# Substitutions in a nanobody against a putative bacterial gamma-glutamylcyclotransferase

The nanobody covers a surface of its target, a putative bacterial gamma-glutamylcyclotransferase, where a polar loop lies beside helices bearing aromatic, methionine and acidic side chains. All structures and binding effects described here are model predictions, and experiments might show otherwise.

Target sequence: MERLFVYGTLAPGRSNHYVLEDISGNWEAATLTAYMLDEGWGLEQGFPGIVPSDEGKEVRGSVFSSDHLSEYWSMIDEFEGSDYQRVLVQVRIESDEVIEAYVYALAT

Starting nanobody: QVQLVETGGGLVQPGGSLRLSCTASGFTVGFYLMNWVRQAPGKGLEWLSSINLMSGRKTYADSVKGRFTISRDNAKNTLYLQMNSLQPDDTAVYFCARGDPRYPDDPKGYWGQGTQVTVSS

Backbone model:
Amino acid sequence: MERLFVYGTLAPGRSNHYVLEDISGNWEAATLTAYMLDEGWGLEQGFPGIVPSDEGKEVRGSVFSSDHLSEYWSMIDEFEGSDYQRVLVQVRIESDEVIEAYVYALAT
Amino acid sequence: QVQLVETGGGLVQPGGSLRLSCTASGFTVGFYLMNWVRQAPGKGLEWLSSINLMSGRKTYADSVKGRFTISRDNAKNTLYLQMNSLQPDDTAVYFCARGDPRYPDDPKGYWGQGTQVTVSS
């Protein structure tokens, strides 16, 4: 069981959700703490980015949980591109439980 | 750099068949939602078919269901549209496109330059 926190266009109902749509798994609302940057890659990119930090603000999103994510990481990594890196973070779900999930954060 | 190049268009008689190709560069075609879309003279864009990334799930517009078949060859990084039973109303410029066509302004979306298909006797 691996988990992905999404806060942008990969989320259900968003423009790039098709990337995850056919992967079997479950969605639930979640939050993490990060700095949010609205234009992480310059004027032409348009994708938001985060830097996880205990000093940041609450970022609302969704966690996708699946036993099949390991088969897809290389595809999702290519989709996100080199301006992002996949890192493991703690997220809070609706039950107030803290769980581990991957997130695509701005690359350093 | 992302590029999509359509080939295989041309003149065909009613009832005939044609296969379009779309060769992709700069990305892996099997990792994206890929589409065929057409624009007939004086008309808007019409979505025809999609094939989803790794699953390969295919969907079709009712106007082409049963006549058109989308496919891909991941080894050649190429998308195909097999068009059978062509009629004059199928005359259009045919585009391949990356991404969800409901969100044309998404920066992850890309379009080819199109290939002309003309169905005439």
């Amino acid at each position: 069981m691996e988990r992905l926190f999404v806060y942008g266009t990969l989320a259900p109902g968003r423009s790039n959700h098709y990337v995850l749509e056919d992967i079997s798994g479950n969605w639930e609302a979640a939050t993490l703490t990060a700095y949010m940057l609205d234009e992480g890659w310059g004027l032409e990119q348009g994708f938001p980015g985060i830097v996880p930090s205990d000093e940041g603000k609450e970022v609302r999103g969704s966690v996708f949980s699946s036993d099949h994510l390991s088969e897809y990481w290389s595809m999702i990594d290519e989709f996100e591109g080199s301006d992002y890196q996949r890192v493991l973070v703690q997220v809070r779900i609706e039950s107030d439980e803290v769980i581990e999930a991957y997130v695509y954060a701005l690359a350093t | 750099q992302v590029q999509l190049v359509e080939t295989g268009g041309g003149l065909v008689q009613p009832g005939g068949s044609l296969r379009l190709s779309c060769t992709a560069s700069g990305f892996t075609v099997g990792f994206y939602l890929m589409n065929w879309v057409r624009q007939a003279p004086g008309k808007g864009l019409e979505w025809l078919s999609s094939i989803n990334l790794m699953s390969g799930r295919k969907t079709y517009a009712d106007s082409v269901k049963g006549r058109f078949t989308i496919s891909r060859d991941n080894a050649k990084n190429t998308l195909y549209l097999q068009m059978n039973s062509l009629q004059p109303d199928d005359t259009a410029v045919y585009f391949c496109a990356r991404g969800d066509p409901r969100y044309p302004d998404d920066p992850k979306g890309y379009w080819g330059q199109g290939t002309q298909v003309t169905v005439s006797s």

Numbering is sequential along each chain and follows no antibody scheme. At the start, the binder's CDR1 meets target Y18, M75, E78 and F79, while CDR2 covers Y18, V19, D22, Y72 and M75. CDR3 runs along the target's G13–N16 loop and reaches F79. Each variant is made from, and compared with, the parent sequence, meaning the best design up to that point.

Variant 1. Relative to the parent sequence, the CDR3 pair Y103T and D106N is predicted to bind far worse. In the parent, Y103 lies against target R14 and S15 and hydrogen-bonds to the G13 backbone, while binder D106 bonds to target S15 and N16. The variant cannot be placed reliably. Losing the ring, the charge or both may loosen the hold on this loop.

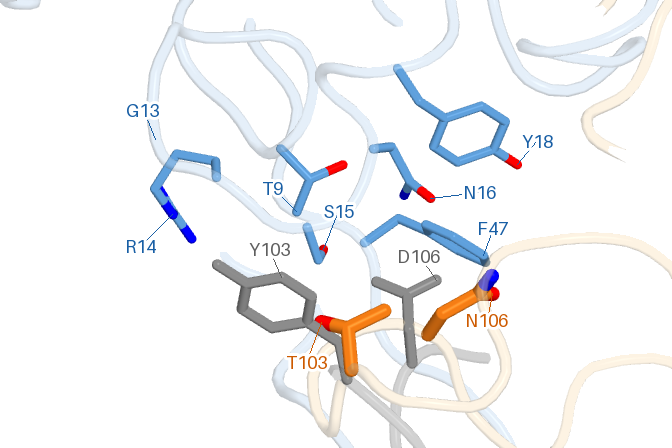
Y103T and D106N near target G13, R14, S15 and N16, with old side chains in gray, new ones in orange and target residues in blue. The close-ups each come from a single predicted structure, whose polar contacts are dashed; the description keeps to bonds found in a majority of the models.

Variant 2. For binding to the target, F31W in CDR1 with G109N in CDR3 is predicted to be beneficial. The larger indole keeps the phenylalanine's contacts with target M75 and E78 and extends to S74, while N109 only grazes target N16. Binder Y32 gains a hydrogen bond to E78, although S55 lets go of target D22 and Y103 loses its bond to G13. Broader helix coverage may explain the gain, but neither substitution is tested alone. Both are carried forward.

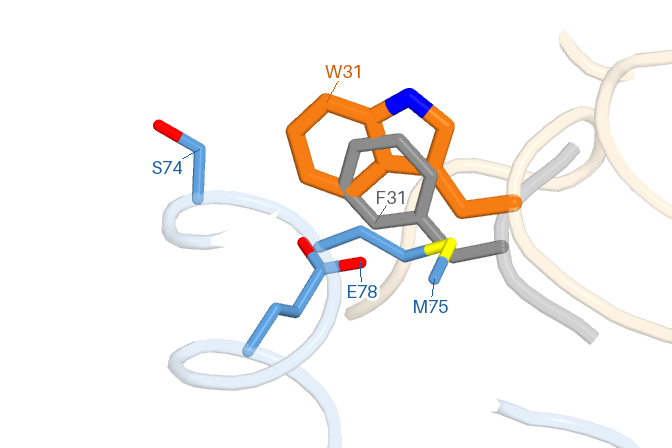
F31W beside target S74, M75 and E78.

Variant 3. The model suggests that N52R in CDR2 leaves affinity for the target far higher than before. The asparagine hydrogen-bonds to target D22. Arginine instead lies along D22, forms a salt bridge with it and bonds to the backbone of target Y18. Its length and positive charge appear well suited to this acidic patch, and R52 joins the parent sequence.

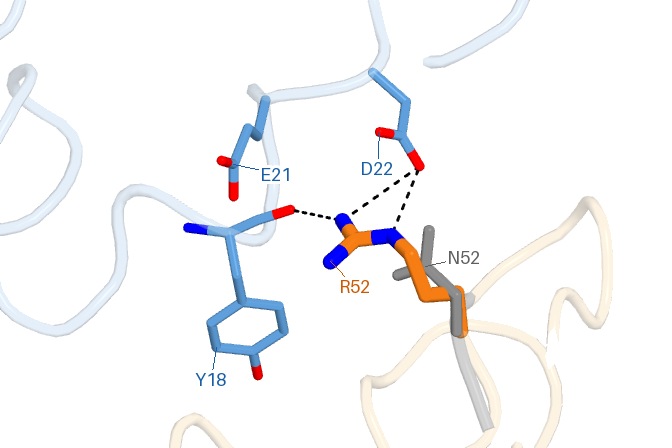
N52R with target Y18, E21 and D22.

Variant 4. For this binder, L53P in CDR2 is expected to help binding. Leucine touches target V19 and M75, whereas proline rests against Y18, and binder Y32 now also leans on target E78. The compact ring may fit well against the target tyrosine while stiffening the loop next to R52. P53 is retained.

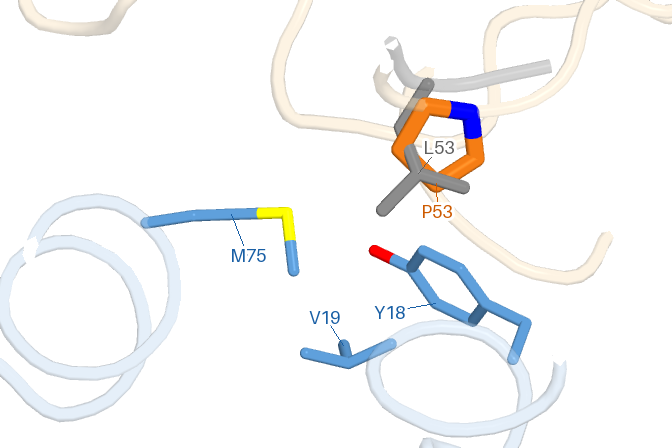
L53P among target Y18, V19 and M75.

Variant 5. Against the parent sequence, Y32F in CDR1 is computed to be far worse. The ring still contacts target E78 and F79, but without the hydroxyl it cannot hydrogen-bond to E78. New contacts from binder P107 to target Q45 and from binder K108 to target W41 do not compensate, which suggests that the polar link matters.

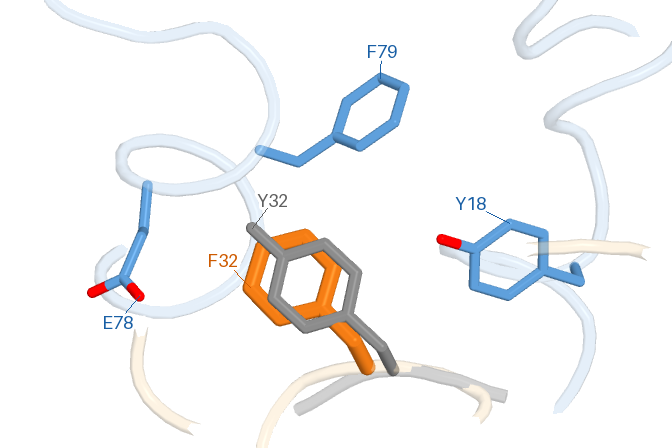
Y32F near target Y18, E78 and F79.

Variant 6. For predicted binding, Y32R with P53V is strongly detrimental. R32 keeps contact with target F79 but leaves E78, while V53 touches target M75 as well as Y18. Binder R52 and K108 lose their bonds to the backbones of target Y18 and E80, respectively. The loss at E78 echoes variant 5, although either substitution could be responsible.

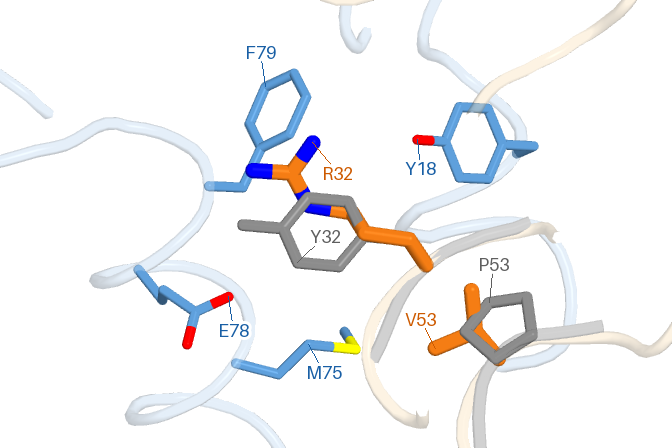
Y32R and P53V with target Y18, M75, E78 and F79.

Variant 7. The model suggests that P53R with Y103T leaves affinity much lower. The parent's proline rests on target Y18 and its tyrosine on S15, and the variant has no dependable bound arrangement. A long, charged residue may suit the largely nonpolar surroundings of position 53 poorly, but its effect cannot be separated from that of Y103T.

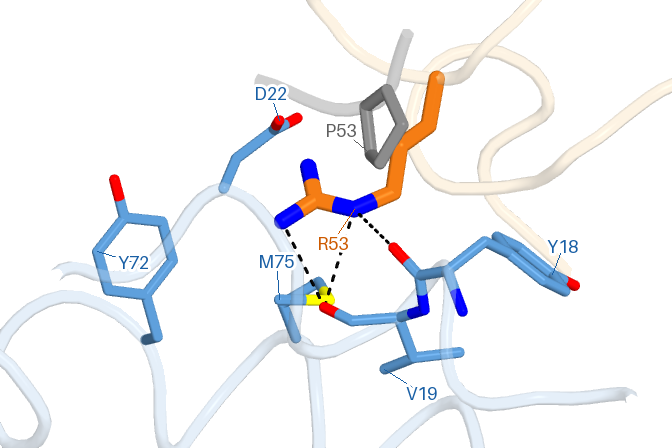
P53R near target Y18, V19, D22, Y72 and M75.

Variant 8. In this binder, P53W is predicted to hinder binding severely. Tryptophan contacts target Y72 and M75 in place of Y18. Binder M54 trades M75 for target D22, and R52 loses its Y18 backbone bond and its close fit against D22. The bulky ring seems to disturb its CDR2 neighbors.

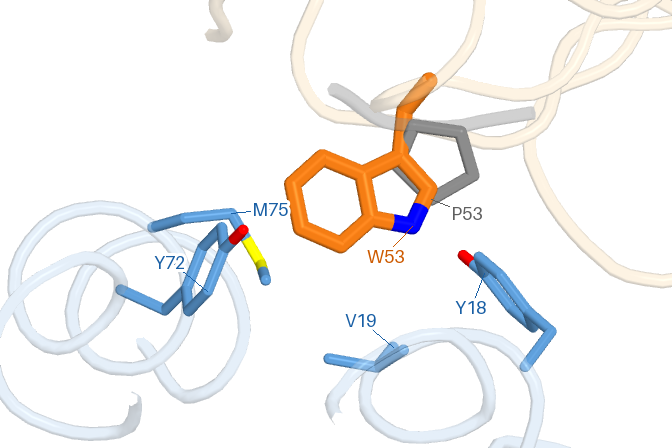
P53W among target Y18, V19, Y72 and M75.

Variant 9. Compared with the parent sequence, W31S is predicted to bind worse. Serine hydrogen-bonds to target E78 but gives up the indole's broad contact with S74, M75 and E78. Binder Y32 also disengages from E78, so the tryptophan may both cover the helix and help position its neighbor.

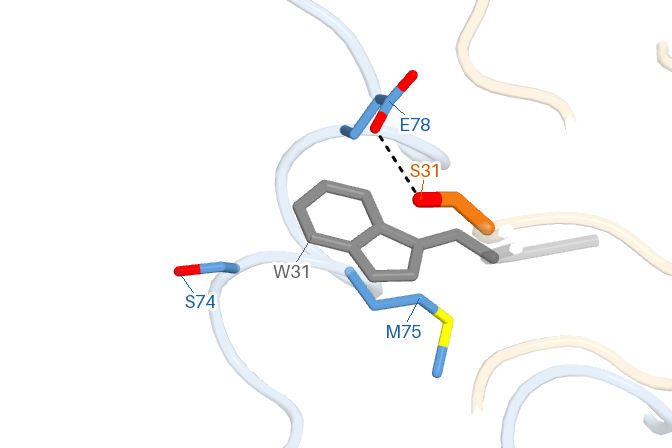
W31S beside target S74, M75 and E78.

Variant 10. For binding to the target, L33Y in CDR1 is modeled as highly detrimental. Both side chains touch target Y18. With tyrosine, binder D100 settles against Y18 too, and Y32 bonds to the target F79 backbone. However, binder R52 loses its Y18 backbone bond and its packing with D22, and M54 leaves target M75. The extra bulk probably disrupts the seating of CDR2.

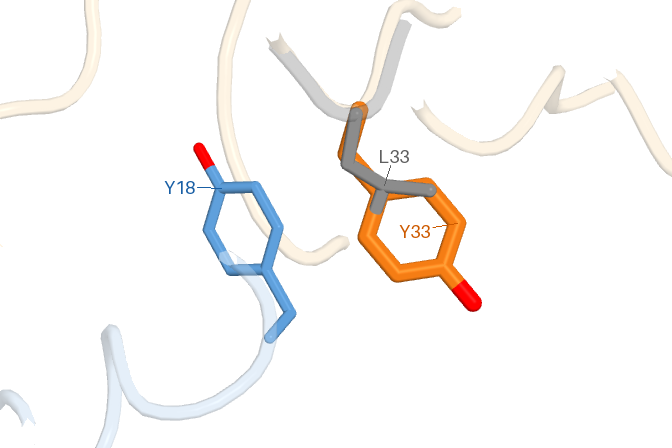
L33Y next to target Y18.

Variant 11. According to the model, Y32K leaves affinity lower than before. Lysine forms a salt bridge with target E78 and still touches F79, but lacks the ring's close fit against E78. The penalty is milder than for Y32F, consistent with a polar link to E78 preserving part of what tyrosine provides.

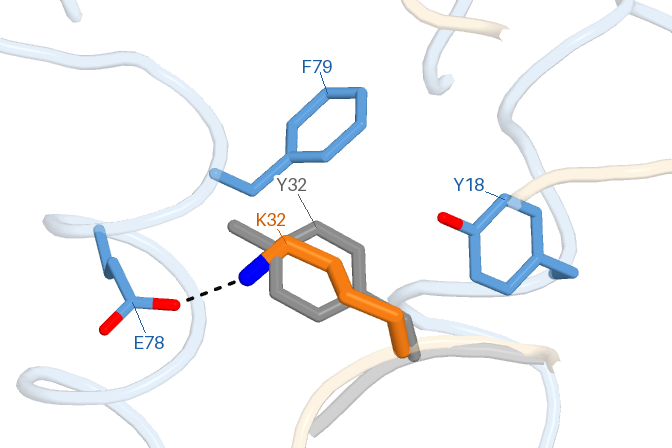
Y32K near target Y18, E78 and F79.

Variant 12. For this nanobody, Y103D is expected to hinder binding greatly. Aspartate contacts target S15, as tyrosine does, and elsewhere binder Y32 loses its packing with E78. These modest contact changes do not explain so large a penalty.

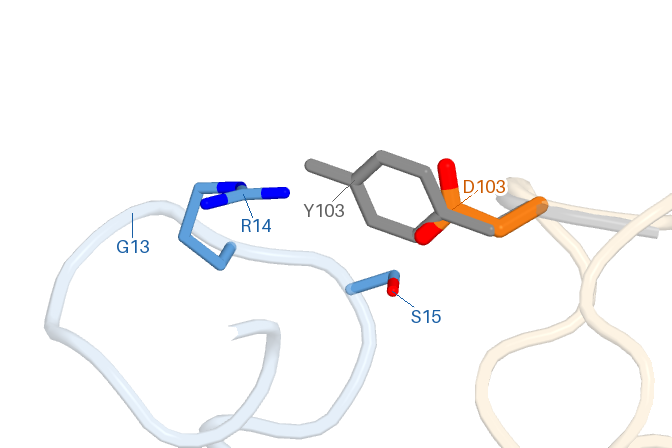
Y103D beside target G13, R14 and S15.

Variant 13. Relative to the parent sequence, K108L in CDR3 is computed to be far worse. Lysine lies against target F79 and hydrogen-bonds to the backbone of F79 and E80. Leucine has no side-chain donor for these carbonyls, which may be why the model finds no reliable placement for the variant.

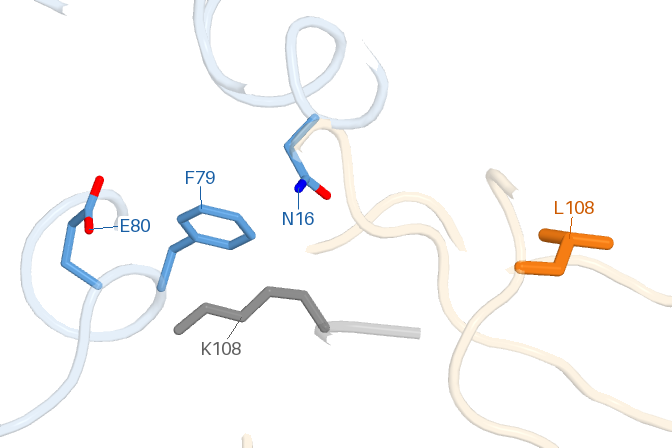
K108L, superimposed on the parent's pose, with target N16, F79 and E80.

Variant 14. For predicted binding, the CDR3 pair D100T and K108Y is very detrimental. In the parent, D100 only brushes target S15 and Y18, whereas K108 holds the backbone of F79 and E80. The variant's bound position is uncertain. Loss of the lysine could suffice, given variant 13, but D100T may contribute.

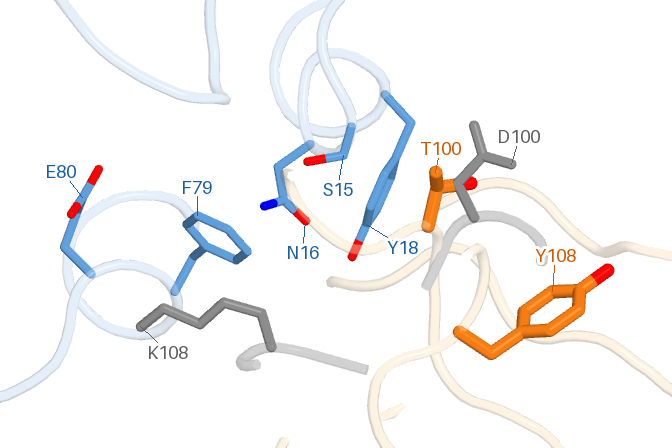
D100T and K108Y, superimposed on the parent's pose, with target S15, N16, Y18, F79 and E80.

Variant 15. The model suggests that G99D in CDR3 leaves affinity far lower. Glycine scarcely meets target Y18, while aspartate presses against it and forms a hydrogen bond. Binder K108, however, loses its bond to the target E80 backbone. Fitting a charged side chain here may cost more than the new contact returns.

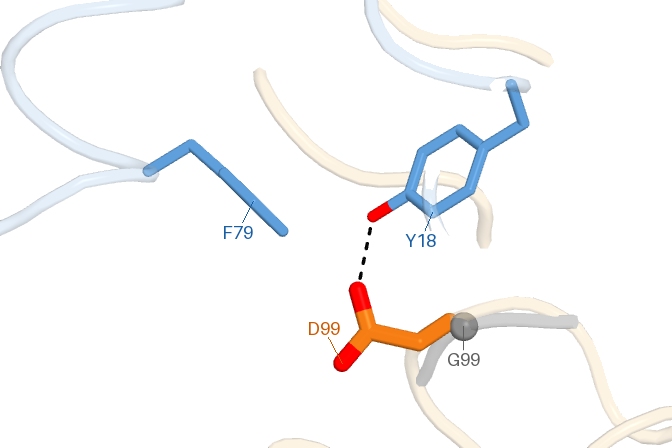
G99D with target Y18 and F79.

Variant 16. In this binder, L33F is predicted to hinder binding sharply. Contact with target Y18 persists, binder D100 settles against Y18, and Y103 regains target G13 and R14. Yet R52 loses the same Y18 and D22 contacts as with L33Y, pointing to ring bulk rather than the hydroxyl as the likely problem.

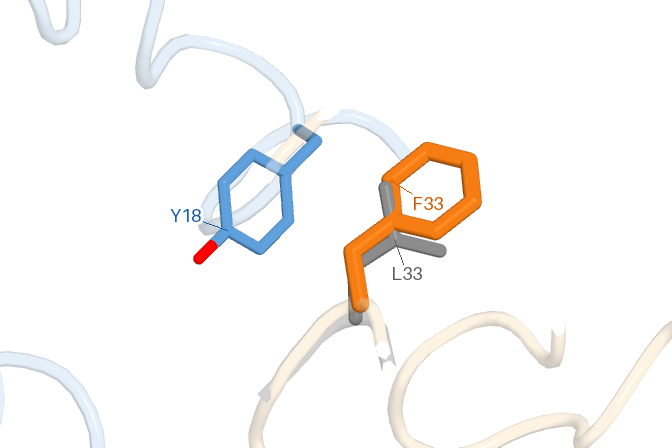
L33F next to target Y18.

Variant 17. Against the parent sequence, W31S with Y103R is predicted to be far worse. The pair removes the aromatic rings that cover target S74, M75 and E78 on one side and S15 on the other, and no trustworthy complex emerges. W31S alone costs less, so Y103R probably adds to the damage, perhaps by placing a positive charge near target R14.

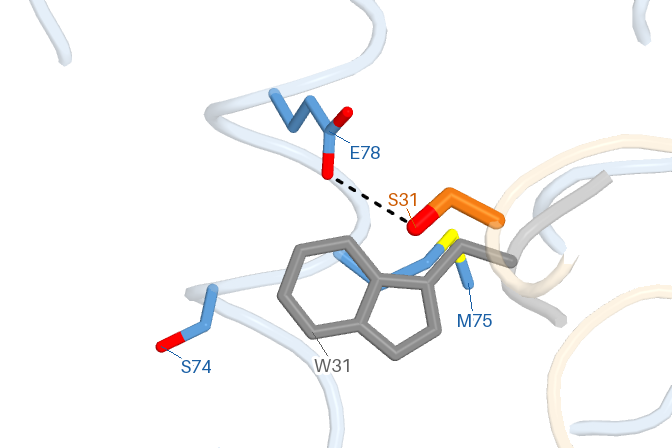
W31S with target S74, M75 and E78.

Variant 18. For binding to the target, D100H is computed to be detrimental. Histidine, like aspartate, makes only glancing contact with target S15 and Y18, while binder Y32 loses its packing with E78. The contacts at position 100 offer no clear explanation.

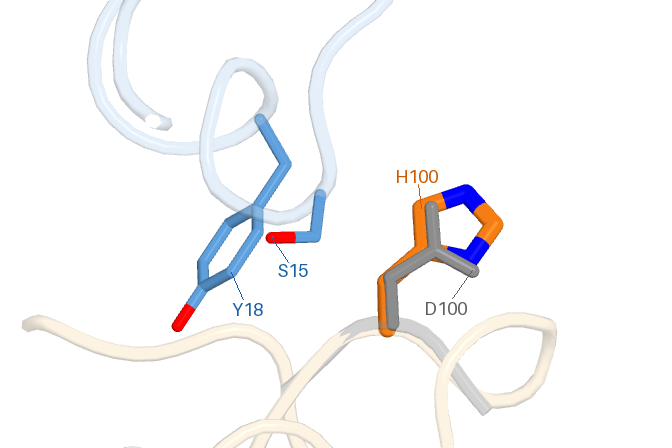
D100H near target S15 and Y18.

Variant 19. The model indicates that L33E with Y103Q leaves affinity much lower than before. A charged residue replaces the leucine against target Y18, and a flexible amide replaces the ring against S15. The variant cannot be positioned with confidence. Both sites are sensitive in single substitutions, so either change may account for the loss.

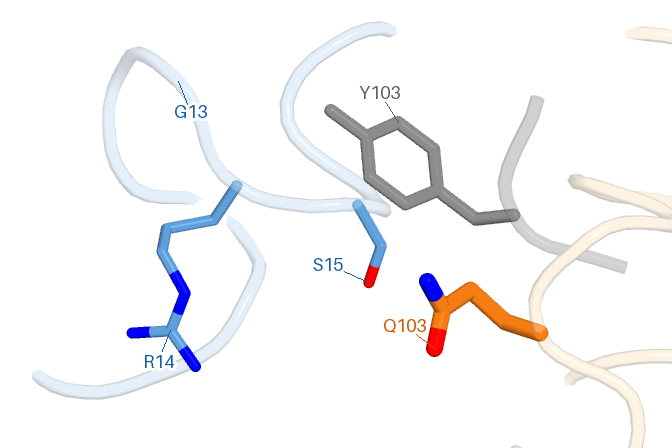
Y103Q beside target G13, R14 and S15.

The best design overall is variant 4, which carries F31W, N52R, L53P and G109N. It is predicted to bind far better than the starting nanobody, and its interface is modeled with confidence.

Final sequence: QVQLVETGGGLVQPGGSLRLSCTASGFTVGWYLMNWVRQAPGKGLEWLSSIRPMSGRKTYADSVKGRFTISRDNAKNTLYLQMNSLQPDDTAVYFCARGDPRYPDDPKNYWGQGTQVTVSS

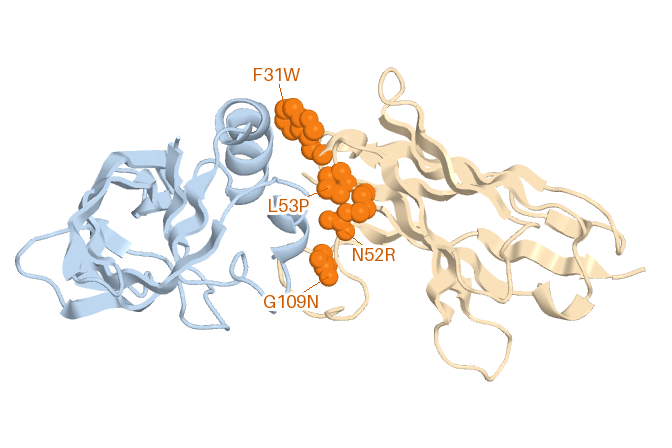
The whole final complex, with the target in pale blue, the binder in pale orange and side chains that differ from the start as orange spheres.

On this target, the predictions favor a long, positive side chain at binder position 52, where arginine pairs with target E21 and D22 and bonds to the Y18 backbone. Binder R57 also pairs with D22. Around target Y18, they favor compact nonpolar residues, with leucine at 33, proline at 53 and glycine at 99. Target S74, M75, E78 and F79 are best served by a broad aromatic at 31 and a tyrosine at 32, which offers both a ring and a donor for E78. In CDR3, the preferred residues are lysine at 108 for the target F79 and E80 backbone, tyrosine at 103 against S15, and aspartate at 100. Binder T28, M54 and D106 complete the modeled interface, although none is varied alone.

The predictions disfavor aromatic bulk at 33 or 53, aspartate at 99 or 103, a small residue at 31, and removal of the hydrogen-bond donor at 32 or 108. Added contacts do not appear to pay when they come at the expense of the bonds made by binder Y32, R52 or K108.